Engineer: We start from an 80-residue minibinder against a Bdellovibrionota protein containing the N-terminal domain of type II secretion protein GspE.

Target sequence: MSGGTQRKRIGEFMMEKGLIHKDWIGPILEHAKANGLRFGEAAVALGYVTEKELRQILLQPFGNQKVFHLDPNFIPSVTADLVPLDAMVRLGIIPLGFKNEFHWFRTRQRLNLGVLNENRREVLDWAGANLRNVKAFKTFQVLPDEFLQTLELCYGIERSSLLDLGPEQIDVNLALYLQLERRKGPRSAQPERK

Starting design: MRRLRPSRKLRRLARRVRRNKRLIAFILANGRKWYLIVMSKSREAIRRIKRYLRRHGYKFSPSSYYEGQYQMAVWLPNED

In silico complex, binder last:
Amino acid sequence: MSGGTQRKRIGEFMMEKGLIHKDWIGPILEHAKANGLRFGEAAVALGYVTEKELRQILLQPFGNQKVFHLDPNFIPSVTADLVPLDAMVRLGIIPLGFKNEFHWFRTRQRLNLGVLNENRREVLDWAGANLRNVKAFKTFQVLPDEFLQTLELCYGIERSSLLDLGPEQIDVNLALYLQLERRKGPRSAQPERK
Amino acid sequence: MRRLRPSRKLRRLARRVRRNKRLIAFILANGRKWYLIVMSKSREAIRRIKRYLRRHGYKFSPSSYYEGQYQMAVWLPNED
Repeated sequence: MSGGTQRKRIGEFMMEKGLIHKDWIGPILEHAKANGLRFGEAAVALGYVTEKELRQILLQPFGNQKVFHLDPNFIPSVTADLVPLDAMVRLGIIPLGFKNEFHWFRTRQRLNLGVLNENRREVLDWAGANLRNVKAFKTFQVLPDEFLQTLELCYGIERSSLLDLGPEQIDVNLALYLQLERRKGPRSAQPERK
Repeated sequence: MRRLRPSRKLRRLARRVRRNKRLIAFILANGRKWYLIVMSKSREAIRRIKRYLRRHGYKFSPSSYYEGQYQMAVWLPNED
């Protein structure tokens, strides 16, 4: 095991959300290995958590925070120049744009960031170190389904390229959401069959 | 070479853009690159400055619309 700082694994995320017990991690990992499944897929296959429960956790507001909805007409072209795509995927962030703030007798520009992760520390540390001369930041929750859609439509990402990323390369919310969507691939083209 | 300051050309562009009171312009860094962010409530003002930028060899992103402002990033193609 690496002893360094590492990003949250899906099992740790699910334990924190109260979806699984620590004693279930071993059986889930064994099932995943035996069947060529990812952790989230295996947890659902074993019945330890339902797809509905996972979607509820992934697609809900953080407490009482307002969600910014990335709709299909949102064109985050500024983000392609400000935040590298690998950082967007790793940190679960997307620049939304600048907003003017009247501050005393001057205007300043605040960068609004969409975030997938409830813990904002890593995001704000990265932004402060890498986006120099930005006077202020504010974060808004975005949801993994809309985030993924924006990456595909506006940034040309193929979702298959994200499936093999390890925990140091992809935000845990996005990673887990992708596992749920993998179950709905082309073979599940009848989404409302039941 | 140090990337602590934007180039003189980019600073001059910022001043040129600011002559139009319908435009807001400010400079920021993203890692090793410097950008001029241009914002306006006026789509027409953005169209006009894009023509100027193309004519003078500047690169720019497509503009986005956010919080009542059209916004784009502008950079020099060979700035280091």

How does it sit?

Analyst: The structures and binding outcomes here are all computed, not measured. The binder's strands face a target strand and nearby loops. Binder Phe26, Leu28, Ile37, Met39, Tyr66 and Gln71 gather around target Phe98. Binder Ala29 and Gly31 make backbone hydrogen bonds with target Arg132 and Asn130, while binder Asn30 and Tyr35 bond to the backbone of target Asp81.

Engineer: Is the Phe26Gln+Asn30Tyr design a poorer binder than this baseline?

Analyst: Yes, it is predicted to be far poorer, with no reliable pose. Binder Phe26, on the first strand, loses the ring that lay against target Phe98 and Gln109. Loop residue Asn30, which contacted target Asp81 and Leu82, becomes much bulkier. Either mutation could be responsible.

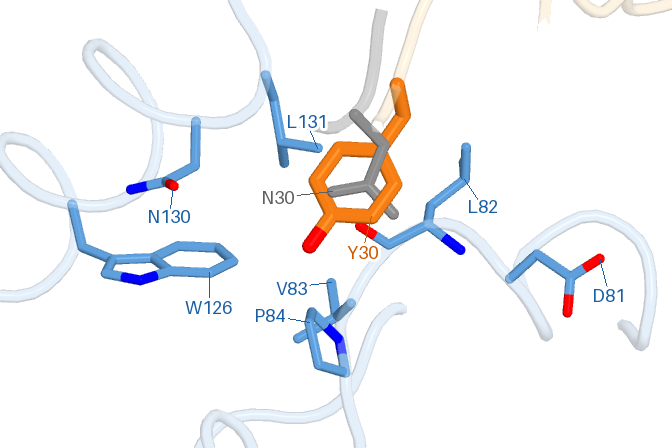
Asn30Tyr near target Asp81, Leu82 and Asn130, with the old side chain gray, the new one orange and target residues blue. Only one of the repeated predictions is pictured each time, with dashes for its possible hydrogen bonds; some don't hold up in repeat predictions, and the text doesn't count them.

Engineer: Following Gln69Val, how does binding compare with the baseline?

Analyst: It is predicted to be much worse. Binder Gln69, on the fourth strand, only grazes target Asn100, and valine makes no lasting contact. Yet binder Leu28 and Tyr66 come off target Phe98, and binder Trp34 leaves target Asn133. Glutamine may support the local structure in a way its own contacts don't reveal.

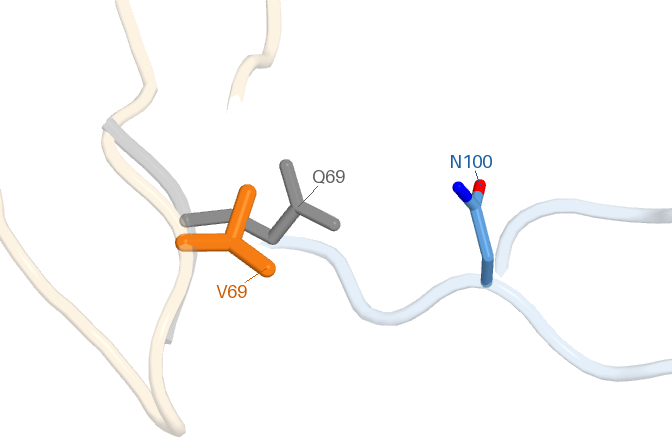
Gln69Val beside target Asn100.

Engineer: What would you anticipate from Phe26Gln+Tyr35Trp?

Analyst: A steep predicted decline, without a dependable pose. On the second strand, tryptophan lacks the hydroxyl that let binder Tyr35 bond to target Asp81's backbone. Both designs with Phe26Gln lose their pose, which suggests that removing its packing on target Phe98 is costly, though neither isolates it.

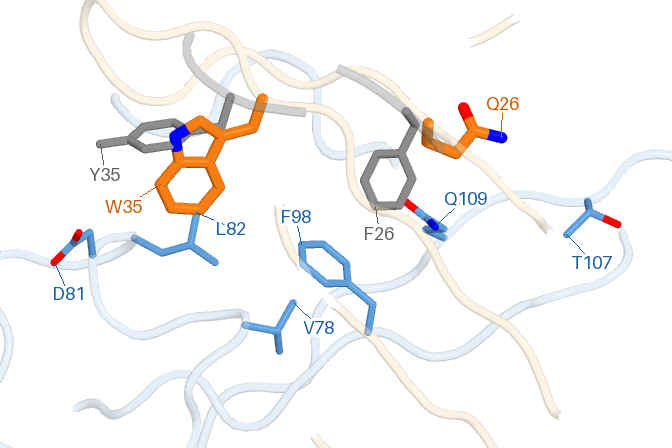
Phe26Gln+Tyr35Trp among target Asp81, Leu82, Phe98 and Gln109.

Engineer: Does Ser63Thr improve, impair or maintain binding?

Analyst: It likely improves it, and this design becomes the baseline. Serine in this binder loop has no lasting contact, and threonine just brushes target Ser77. However, neighboring Ser64 gains hydrogen bonds to target Ser77 and the backbone of target Val78. Binder Leu28 also reaches target Asn133, although Gly31 loses its bond to target Asn130. The branched threonine may steady the loop and position Ser64.

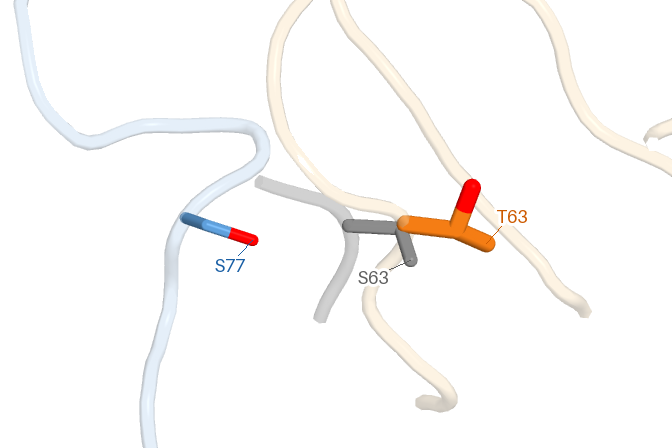
Ser63Thr beside target Ser77.

Engineer: Is the effect of Arg5Tyr+Ala73Gln on affinity positive, negative or null?

Analyst: Strongly negative in the prediction. Binder position 5 stays off the interface. On the fourth strand, Gln73 keeps alanine's packing on target Val78 and adds a bond to its backbone. But binder Ser64 loses its own bond there, Lys33 loses a salt bridge to target Asp81, and Leu28 replaces Asn30 against target Leu82. Glutamine may crowd this area, though Arg5Tyr could contribute.

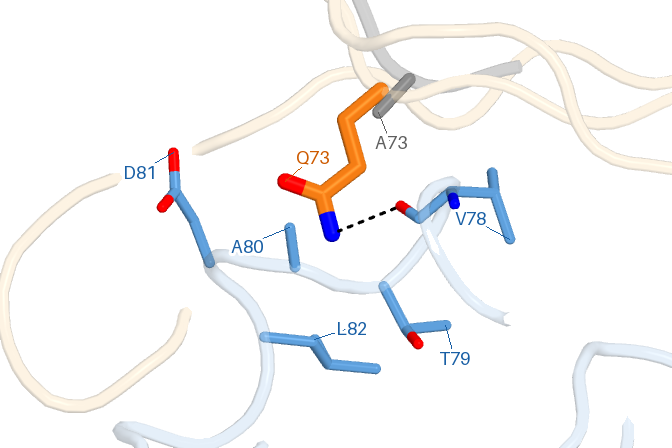
Ala73Gln near target Val78, Asp81 and Leu82.

Engineer: Is Arg3Trp+Thr63Tyr a poorer binder than the baseline?

Analyst: Yes, far poorer by prediction, and the pose shifts. Near the binder's N-terminus, Trp3 rests on target Arg132, which arginine hardly reached. Tyr63 only skims target Ser77, as threonine did. Meanwhile binder Ser64 loses its bonds to target Ser77 and Val78, and Leu28 leaves target Asn133. The added aromatic contact apparently doesn't compensate.

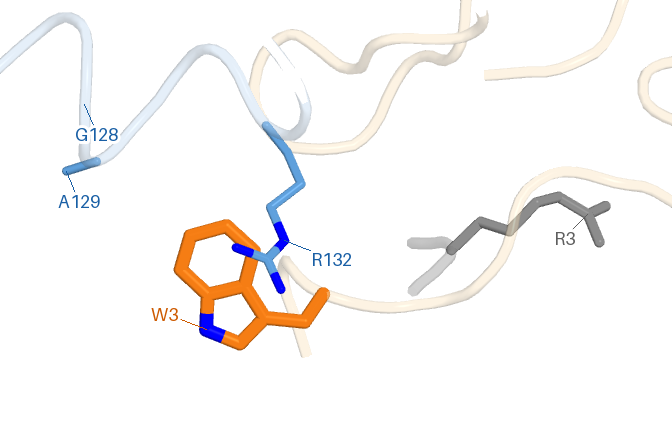
Arg3Trp near target Ala129 and Arg132, with the two binders overlaid.

Engineer: How does the binder compare after Met1Phe+Ile37Tyr?

Analyst: It is expected to bind much worse. Phe1 gives up methionine's contact with target Arg132. On the second strand, Tyr37 still touches target Val78 and Phe98, as isoleucine did. Binder Asn30 gains a bond to target Leu82's backbone, but Tyr35 loses its hold on target Asp81 and Leu28 leaves target Val134. The larger ring may displace its neighbors, although the two mutations can't be separated.

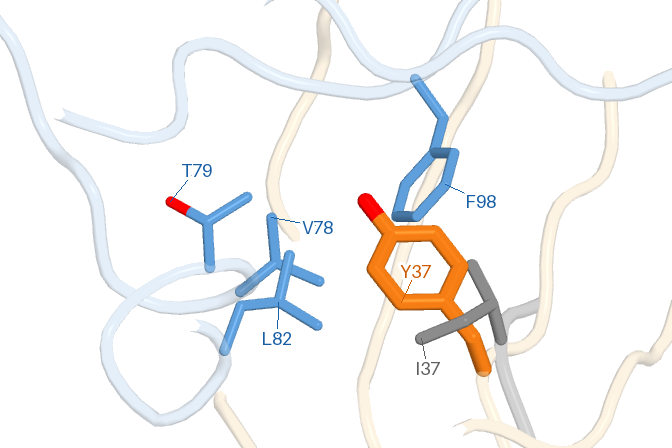
Ile37Tyr among target Val78, Leu82 and Phe98.

Engineer: What outcome would you expect from Gln69Ser?

Analyst: A large predicted decline, with no trustworthy pose. Serine is polar, so polarity alone evidently can't replace binder Gln69. Both serine and valine are shorter, so length may matter, but the faint contact with target Asn100 doesn't explain such a loss.

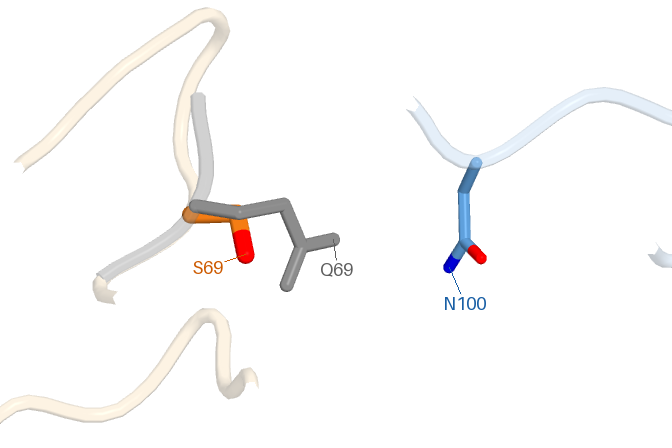
Gln69Ser near target Asn100, with the two binders overlaid.

Engineer: What's your estimate for Ile37Glu?

Analyst: It likely impairs binding severely, and no convincing pose emerges. Binder Ile37 sits against target Val78 and Phe98, where a carboxylate would probably shed water without finding a compensating charge. Together with the tyrosine design, this suggests a preference for a medium-sized hydrophobic side chain.

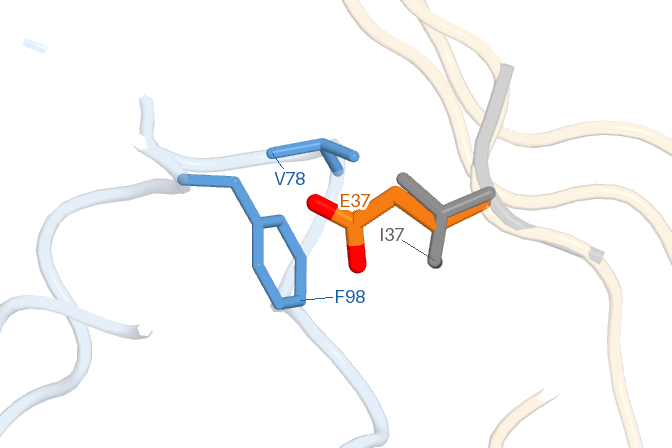
Ile37Glu near target Val78 and Phe98, with the two binders overlaid.

Engineer: Which way does Leu28Ile+Ala29Gly move affinity?

Analyst: The predicted effect is positive, and both mutations join the baseline. On the first strand, Ile28 keeps leucine's contacts with target Phe98 and Val134 and trades target Asn133 for Leu82, giving it wholly hydrophobic partners. Gly29 retains the backbone bond with target Arg132, which needs no side chain. Binder Asn30 adds a bond to target Leu82's backbone. Isoleucine may fit better, or glycine may let the adjoining loop settle; neither is tested alone.

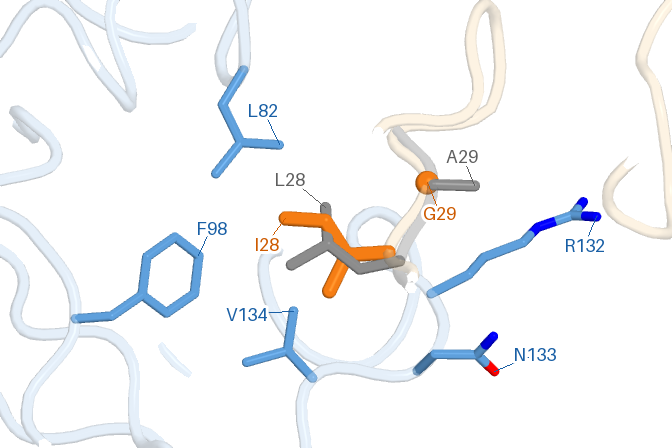
Leu28Ile+Ala29Gly among target Leu82, Phe98, Arg132 and Val134.

Engineer: Does Asn30His+Thr63Tyr make a poorer binder?

Analyst: Yes, the prediction is poorer. Binder His30 touches target Leu82, Pro84, Asn130 and Leu131, but forfeits asparagine's bonds to the backbone of target Asp81 and Leu82. Tyr63 grazes target Ile75 instead of Ser77, while binder Pro62 and Ser64 lose contacts with target Ser77 and Val78. Both Tyr63 designs disturb Ser64, hinting that this loop accommodates a large ring poorly.

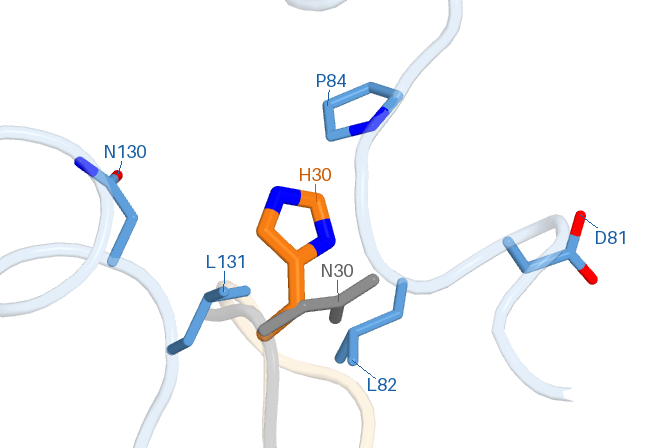
Asn30His among target Asp81, Leu82, Pro84 and Asn130.

Engineer: Following Phe26Leu+Glu67Ala, how does binding compare?

Analyst: It is predicted to be far worse, in a different pose. Binder Phe26 had packed against target Phe98 and Gln109, and loop residue Glu67 had formed a salt bridge with target Lys99. Now Leu26 and Ala67 merely brush target Leu176 and Gln65, respectively. Losing the ring, the charge or both may unseat the binder.

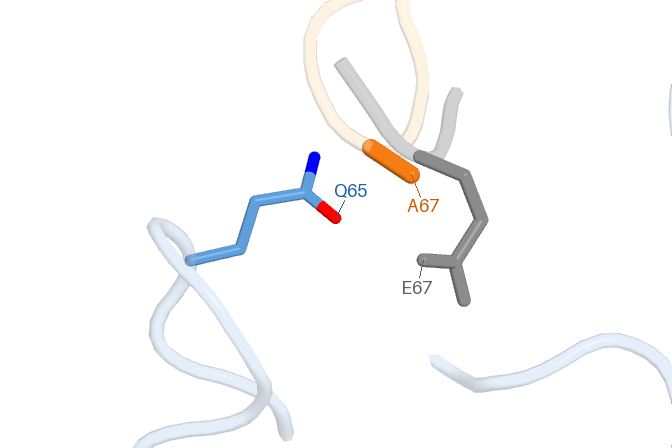
Glu67Ala near target Gln65, with the two binders overlaid.

Engineer: What would you anticipate from Ala14Gln+Asn78Ser?

Analyst: A predicted improvement, so both enter the baseline. Neither binder position, 14 in the first helix or 78 in a loop, holds a target contact before or after. Elsewhere, binder Arg32 gains a bond to target Asp81's backbone, while Ile27 loses a backbone bond to target Asn133 and Tyr35 stops packing on Asp81. The contacts don't explain the gain, which may be indirect.

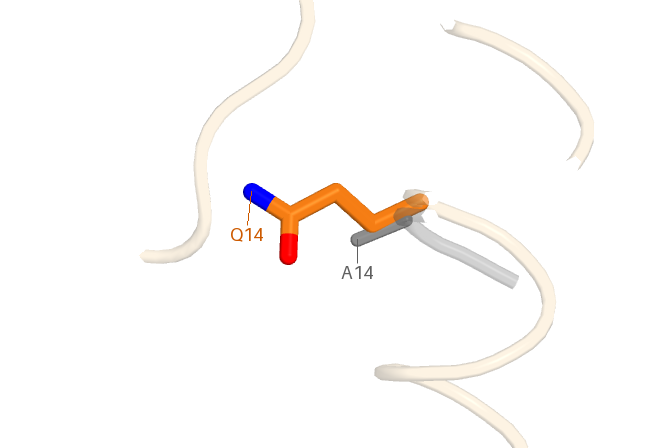
Ala14Gln, with no target residue near enough to draw.

Engineer: Would Arg32Leu+Tyr66Lys improve, impair or maintain binding?

Analyst: It likely impairs it greatly, leaving no credible pose. Leucine can't reproduce binder Arg32's salt bridge and hydrogen bond with target Asp81. On the third strand, Tyr66 had covered target Phe68, Leu96, Gly97 and Phe98 and bonded to target Asn112. A flexible, charged lysine seems ill-suited to that largely hydrophobic patch, but either loss might suffice.

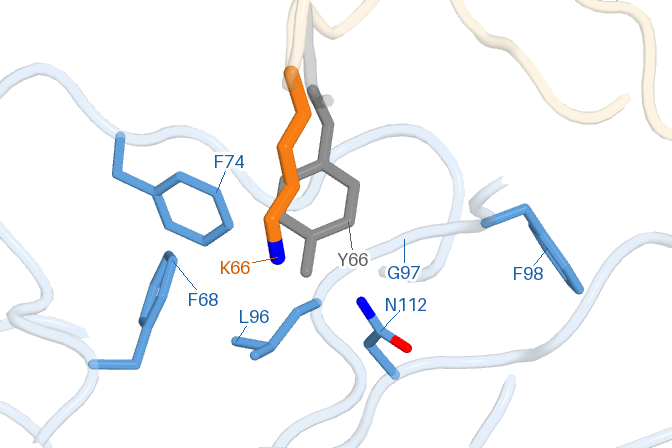
Tyr66Lys near target Phe68, Leu96, Phe98 and Asn112, with the two binders overlaid.

Engineer: Is the effect of Glu67Leu positive, negative or null?

Analyst: The computed effect is strongly negative. The salt bridge to target Lys99 disappears, and the binder adopts another pose, with Leu67 against target Gln65 and Gln141. As a lone mutation, this suggests that the charge pair helps fix the binder's orientation, consistent with the Ala67 design.

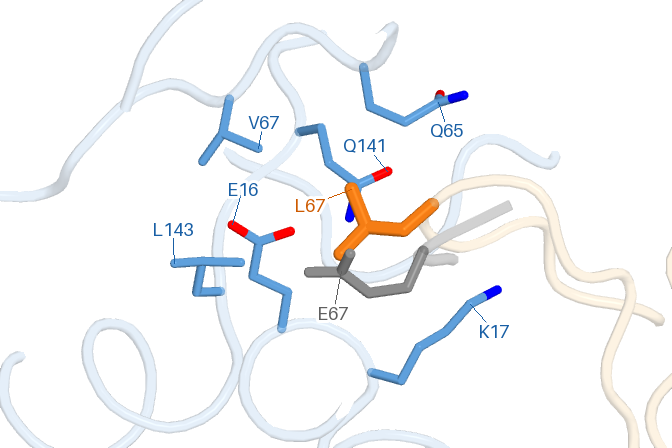
Glu67Leu near target Gln65 and Gln141, with the two binders overlaid.

Engineer: Is Lys33Arg+Glu67Leu a poorer binder than the baseline?

Analyst: Yes, it is predicted to be much poorer, again in a different pose. Binder Lys33 had paired with target Asp81, whereas Arg33 pairs with target Glu168 and touches Pro167. Leu67 lies on target Pro61 and Gln65, having left Lys99. Glu67Leu alone already moves the binder, so this says little about arginine itself.

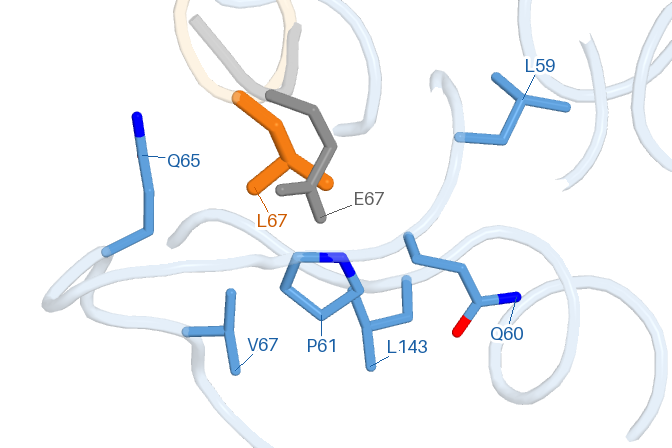
Glu67Leu near target Pro61 and Gln65, with the two binders overlaid.

Engineer: Which design comes out best overall?

Analyst: The one carrying Ala14Gln+Leu28Ile+Ala29Gly+Ser63Thr+Asn78Ser. It is predicted to bind far better than the start, with a confidently modelled interface.

Final design: MRRLRPSRKLRRLQRRVRRNKRLIAFIIGNGRKWYLIVMSKSREAIRRIKRYLRRHGYKFSPTSYYEGQYQMAVWLPSED

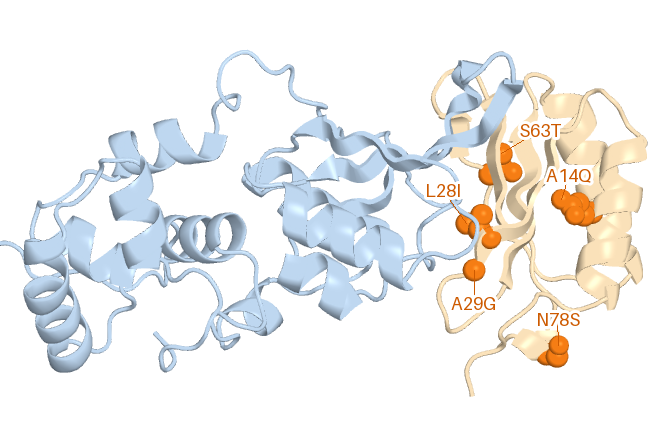
The final complex, with the target pale blue, the binder pale orange and side chains that differ from the start as orange spheres.

Engineer: So what does this target want from a binder?

Analyst: The predictions favor a hydrophobic cluster around target Phe98, with aromatic rings at binder Phe26 and Tyr66 and aliphatic side chains at Ile28, Ile37 and Met39. Polar contacts surround it. Binder Glu67 supplies a negative charge for target Lys99, while Arg32 and Lys33 supply positive charges for target Asp81. Binder Asn30, Tyr35 and Ser64 hydrogen-bond along the target loop from Ile75 to Leu82, with Thr63 apparently supporting Ser64. Backbone bonds link binder Gly29 to target Arg132, and binder Gln71 bonds to target Phe98's backbone.

The predictions argue against an acid at binder position 37, removing the charge at 67, or shortening Gln69. Less certainly, since those mutations came in pairs, they disfavor losing the rings at 26 and 66 or adding bulk at 30, 35, 37, 63 and 73. They favor modest substitutions that preserve both the hydrophobic cluster and the polar contacts around it.